# Reading an antibody interface with a Blastocystis cyclin-dependent kinases regulatory subunit

The target, the cyclin-dependent kinases regulatory subunit of Blastocystis: MEDIVERYGERFTDEDYEYRQVTIRKEYAKRIPRGKLLSEPEWRELGIHMSHGWEHYCEYRPQSNVLLFRRPIGTDGRTGHVDPELAAQMKKKFRMEYGLE

The starting antibody Fv: VH: QVQLVQSGAEVKKPGASVKVSCKASGYKLGLYVTSWVRQAPGQGIEWMGWIFAMLNHTNYAQKVQGRVTMTTDRSTSTAYMDLRSLRSDDTAVYYCAREPEGFFLPDMLIYSMDVWGQGTTVTVSS VL: DVVMTQSPLSLPVTLGQPASISCRSSQSLDNSGDGDLLNWFQQRPGQSPRRLIYKTSKRDSGVPDRFSGSGSGTDFTLKISRVEAEDVGFYYCMQVLGFKYTFGGGTKVEIK

The site spans the target's strands and adjoining loops, with a helix alongside. Binder residues are marked HC (heavy chain) or LC (light chain), unmarked residues are the target's, and numbering is sequential along each chain. CDR-H2, CDR-H3 and CDR-L3 gather around Y60, R61 and P62, while CDR-H1 reaches F12, D14, Y19 and Y98.

All structures and binding effects here are predictions, and experiments might show something different.

## HC W50Y + HC F104E

Q: HC W50 grazes Y60 and P62, while HC F104 rests against both and makes a backbone hydrogen bond to R61. What happens with tyrosine and glutamate in their places?

A: Predicted binding is greatly reduced, so the starting design remains the reference, the best so far. No reliable placement emerges. A charge may suit these ring surfaces poorly, though either substitution could be responsible.

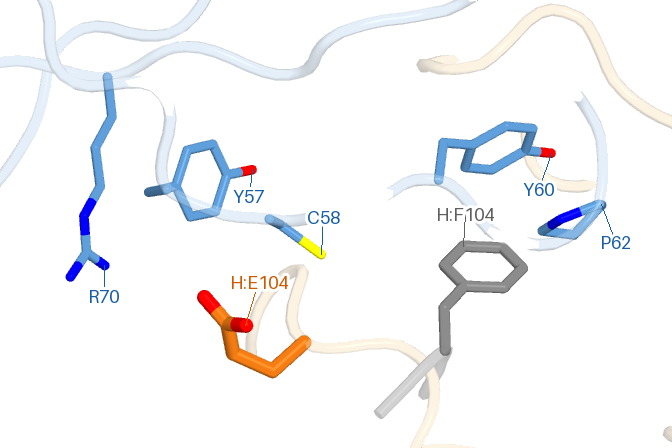
HC F104E laid onto the earlier pose near Y60 and P62, with the old side chain gray, the new one orange and target residues blue. The close-ups each come from a single predicted structure, whose polar contacts are dashed; the discussion ignores those that don't recur across predictions.

## HC F104D + LC F99E

Q: HC F104 covers Y60 and P62, and LC F99 lies against R61 and P62. How do acids fare so near the positive R61?

A: This candidate comes out far behind in the prediction, with its position on the target uncertain. Charge attraction probably cannot replace aromatic packing against proline and the long arginine side chain.

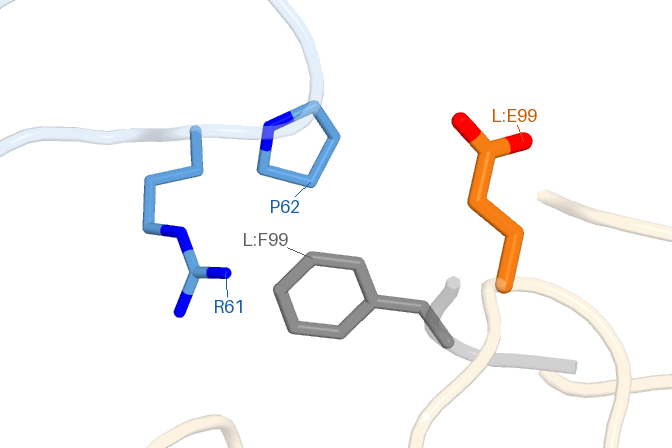
LC F99E laid onto the earlier pose beside R61 and P62.

## HC L55Y

Q: In CDR-H2, HC L55 nestles among Q21, Y60 and V66. What does tyrosine do here?

A: The calculation strongly disfavors it and finds no dependable arrangement. The larger, rigid ring may not fit the space that leucine occupies.

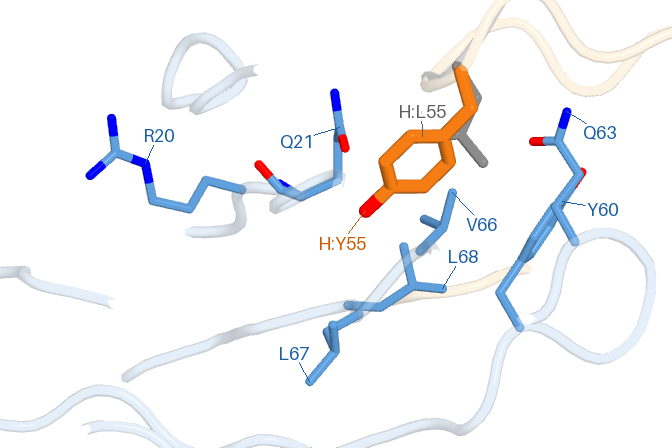
HC L55Y laid onto the earlier pose among Q21, Y60 and V66.

## HC L105D

Q: HC L105, in CDR-H3, only brushes C58 and R61. What follows when it becomes aspartate?

A: The substitution is predicted to impair binding. The complex is too uncertain to show any pairing with R61, and stripping water from the acid may cost more than it returns.

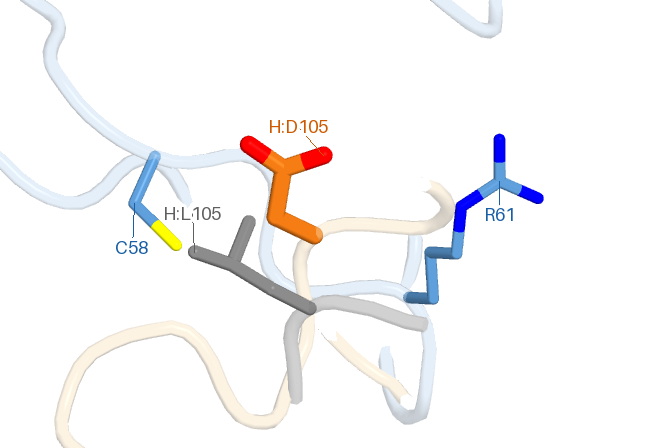
HC L105D with C58 and R61.

## HC L55V

Q: Suppose HC L55, against Q21, Y60 and V66, shrinks to valine. How does that compare?

A: It gives a much poorer predicted binder, with no settled placement. Valine is shorter and branches nearer the backbone, so it may offer too little packing in this reference.

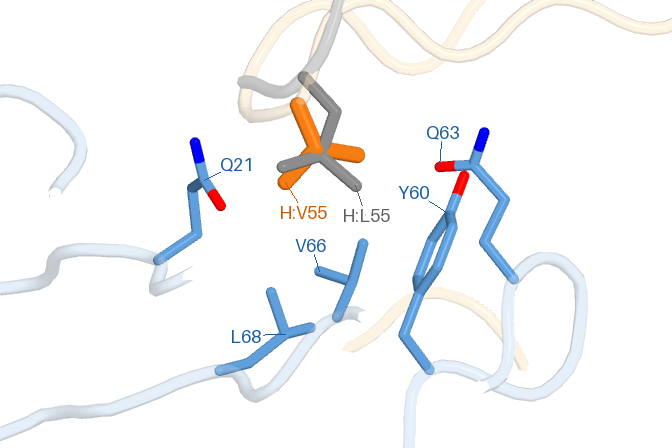
HC L55V laid onto the earlier pose near Q21, Y60 and V66.

## HC K28R + HC W50L

Q: HC K28 leans on Y98 in the helix, and HC W50 skims Y60 and P62. What comes of a larger positive side chain at the first and a smaller nonpolar one at the second?

A: The pair comes out behind in the prediction, and its contacts cannot be read reliably. Both candidates replacing HC W50 suffer, hinting that tryptophan supports the neighboring loops, but neither isolates it.

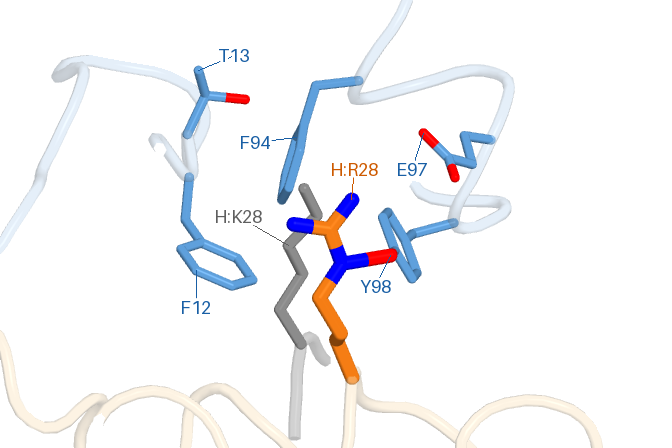
HC K28R near F94, E97 and Y98.

## HC G26L + HC E101V

Q: HC G26, in CDR-H1, scarcely reaches L100, and HC E101, in CDR-H3, sits near the likewise negative D14. What if both become hydrophobic?

A: Predicted binding is improved, and this candidate becomes the reference. HC L26 meets L100, HC V101 meets Y60, and HC K28 gains a salt bridge to E97, although HC L31 loses its packing against D14 and HC H57 against Y60. Relieved repulsion and added nonpolar contact are both plausible causes.

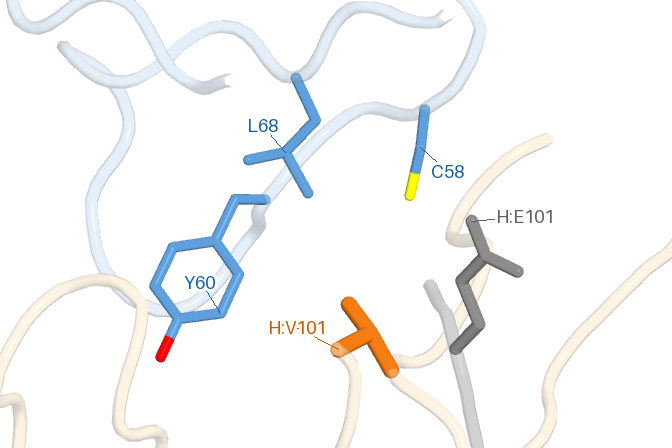
HC E101V near C58, Y60 and L68, with the old binder laid onto the new pose.

## HC F52M + HC L105M

Q: HC F52, in CDR-H2, presses against Y60, while HC L105 now lightly touches L37. How does flexible methionine serve at both?

A: The calculation disfavors it. HC M52 keeps Y60 and HC M105 engages L37, but the binder shifts. Salt bridges from HC K28 to E97 and HC R74 to E10 disappear, as does HC M54's contact with Q21. These losses may outweigh the new packing.

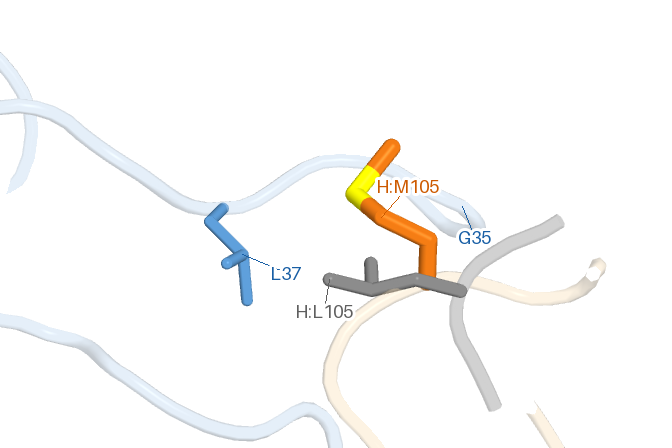
HC L105M beside G35 and L37.

## HC L31P + HC M54F

Q: HC L31 lies on F12 and Y19, and HC M54 on F12 and Q21. What do proline and phenylalanine make of this patch?

A: They are predicted to impair binding severely, leaving no trustworthy pose. Proline could distort CDR-H1, or the stiff ring could crowd a space that methionine adapts to.

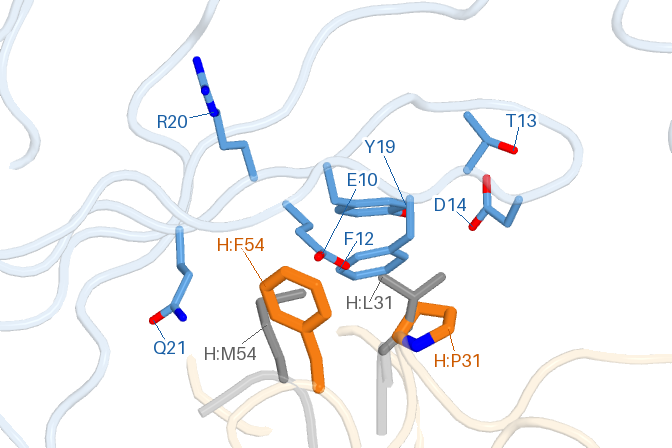
HC M54F + HC L31P around F12, Y19 and Q21.

## HC F52Q

Q: The ring of HC F52 contacts Y60. What happens with polar glutamine instead?

A: This is a poorer predicted binder. HC Q52 still reaches Y60 and some contacts appear elsewhere, but HC L26 leaves L100 and HC M54 leaves Q21. Together with the methionine candidate, this suggests that Y60 is better matched by an aromatic partner.

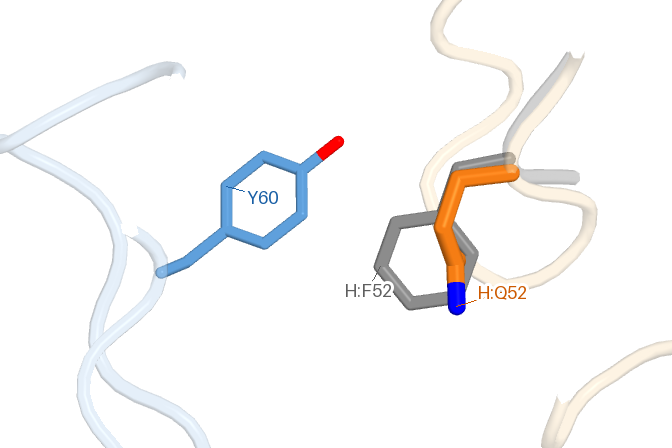
HC F52Q next to Y60.

## HC G30E + HC G102K

Q: HC G30 has only glancing contact with F12, as HC G102 has with C58 and E59. What do charged side chains bring?

A: Predicted binding is essentially unchanged, and the reference stays. HC E30 settles against F12, while HC K102 finds no lasting partner. The binder shifts, gaining contacts with T13, Y19 and L68 but losing others with L100, E97 and Q21, perhaps an even trade.

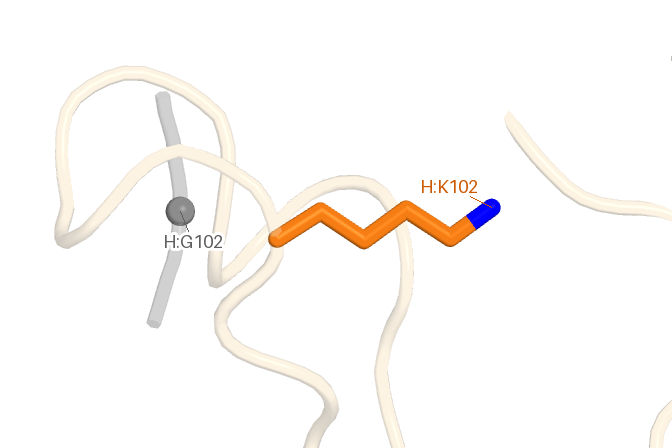
HC G102K, with the old binder laid onto the new pose and no target residue close enough to draw.

## HC G30Q

Q: What if HC G30, at the fringe of F12, alone becomes glutamine?

A: It comes out ahead in the prediction and is carried forward. HC Q30 lies against F12, and HC L31 regains D14. A long side chain probably covers the ring as glycine cannot. Glutamate reaches it too, but its accompanying substitution obscures whether neutrality matters.

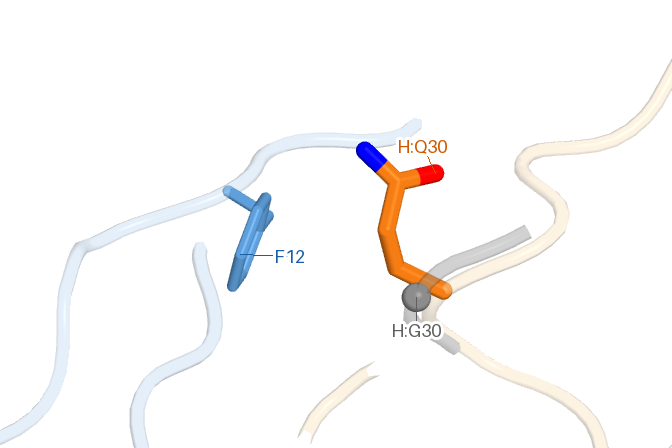
HC G30Q beside F12.

## HC F103G + LC D34Y

Q: HC F103 grazes C58 and E59, and LC D34, in CDR-L1, has no regular partner. What results from removing one ring and adding another?

A: The prediction is about level, so neither is kept. LC Y34 contacts G35 and R61 and hydrogen-bonds to E59 and the G35 backbone, while HC G103 just brushes Y57. A more flexible CDR-H3 might offset the gains, but the contacts alone do not explain the tie.

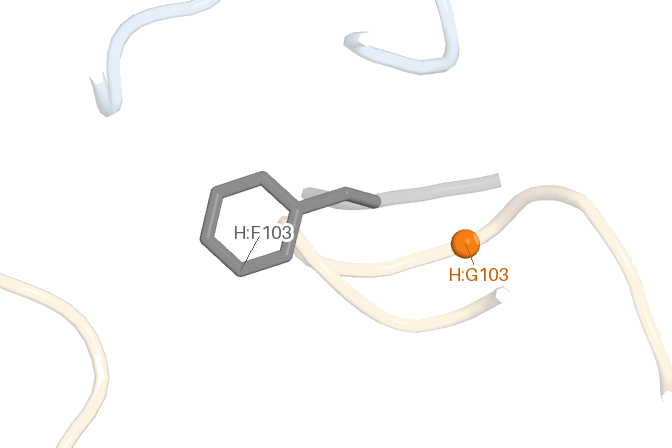
HC F103G, with the old binder laid onto the new pose and no target residue within drawing range.

## HC L26A + HC K28F

Q: HC L26 covers L100, and HC K28 runs along F94 and Y98. How do alanine and phenylalanine suit this hydrophobic stretch?

A: Predicted binding is reduced. HC A26 falls short of L100, and HC F28 touches D14 and F94 but not Y98. Lost nonpolar reach may matter, as may removing a positive charge near the acidic D14 and E97.

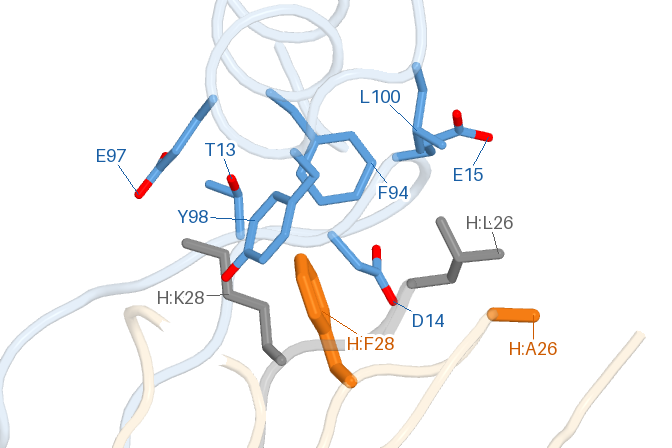
HC K28F + HC L26A near D14, F94, Y98 and L100.

## HC D107G + LC G33Y

Q: Neither HC D107 in CDR-H3 nor LC G33 in CDR-L1 consistently touches the target. What do glycine and tyrosine change?

A: The calculation shows no clear preference, and the reference stands. LC Y33 reaches R34 and R61, while HC G107 stays out of contact. Either the new packing adds little or the glycine cancels its benefit.

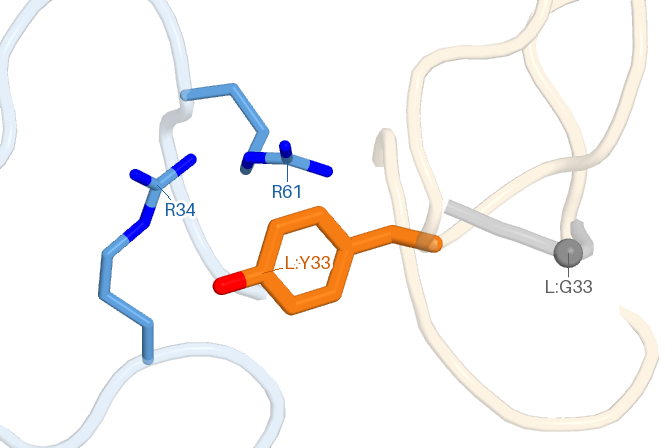
LC G33Y near R34 and R61, with the old binder laid onto the new pose.

## HC H57D + HC V101Q

Q: HC H57 hydrogen-bonds to Y60 and rests against Y60, P62 and Q63, and HC V101 also touches Y60. How do aspartate and glutamine compare?

A: They come out behind in the prediction. HC D57 hydrogen-bonds to Y60 and Q63 but loses P62, and HC Q101 leaves Y60 for faint contact with D14 and Y19. Extra hydrogen bonding apparently does not repay the lost packing, even with HC F104 returning to Y60 and P62.

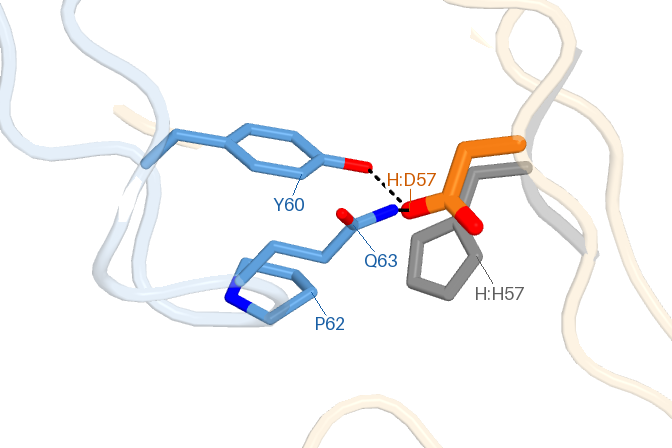
HC H57D with Y60, P62 and Q63.

## HC L55V + LC G33Y

Q: HC L55 still sits among Q21, Y60 and V66, and LC G33 has no stable contact. What happens when valine and tyrosine arrive together?

A: The pair is favored by the calculation and becomes the reference. HC V55 keeps leucine's partners, neighboring HC M54 gains R20 and L68, and LC Y33 spreads over R34, G35 and R61. Valine alone fares badly in the starting design, so its effect seems to depend on context. With more support elsewhere, a smaller residue may let CDR-H2 settle closer, but neither substitution can take sole credit.

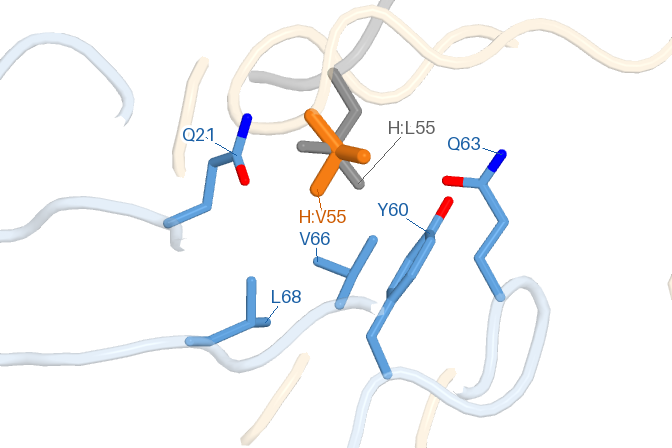
HC L55V among Q21, Y60, V66 and L68.

## What this target wants from a binder

The best design overall, a far better predicted binder than the start, carries HC G26L + HC G30Q + HC L55V + HC E101V + LC G33Y.

Its sequence: VH: QVQLVQSGAEVKKPGASVKVSCKASLYKLQLYVTSWVRQAPGQGIEWMGWIFAMVNHTNYAQKVQGRVTMTTDRSTSTAYMDLRSLRSDDTAVYYCAREPVGFFLPDMLIYSMDVWGQGTTVTVSS VL: DVVMTQSPLSLPVTLGQPASISCRSSQSLDNSYDGDLLNWFQQRPGQSPRRLIYKTSKRDSGVPDRFSGSGSGTDFTLKISRVEAEDVGFYYCMQVLGFKYTFGGGTKVEIK

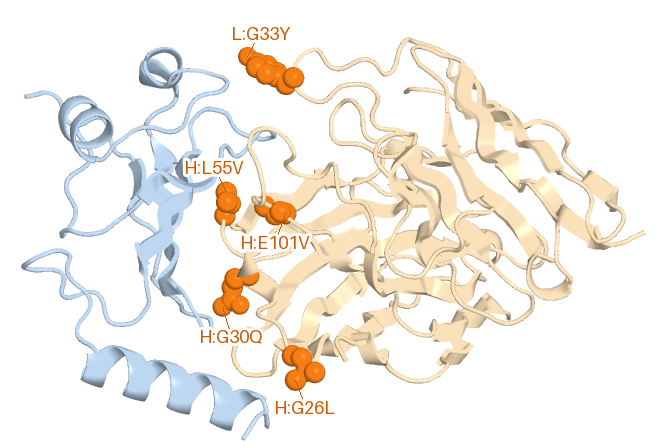
The final complex, with the target pale blue, the binder pale orange and side chains that differ from the start as orange spheres.

Around Y60, R61 and P62, the predictions favor rings: HC W50, HC F52, LC F99 and the hydrogen-bonding HC H57. LC Y33 extends this surface toward R34, and HC L105 covers L37. Over the strands, they favor flexible, nonpolar HC M54 beside an aliphatic residue at HC 55, with valine succeeding only alongside other substitutions.

Toward F12 and the helix, the favored design offers a long side chain at HC 30, leucines at HC 26 and HC 31, and positive charges at HC K28 and framework HC R74 to pair with E97 and E10. A small nonpolar residue appears preferable to an acid at HC 101.

The predictions argue against tyrosine at HC 55, glutamine at HC 52 and aspartate at HC 105. Paired substitutions also cast doubt on acids at HC 104 and LC 99 and on proline at HC 31. Overall, they favor preserving the hydrophobic center and extending its edges, although an added contact does not always improve predicted binding.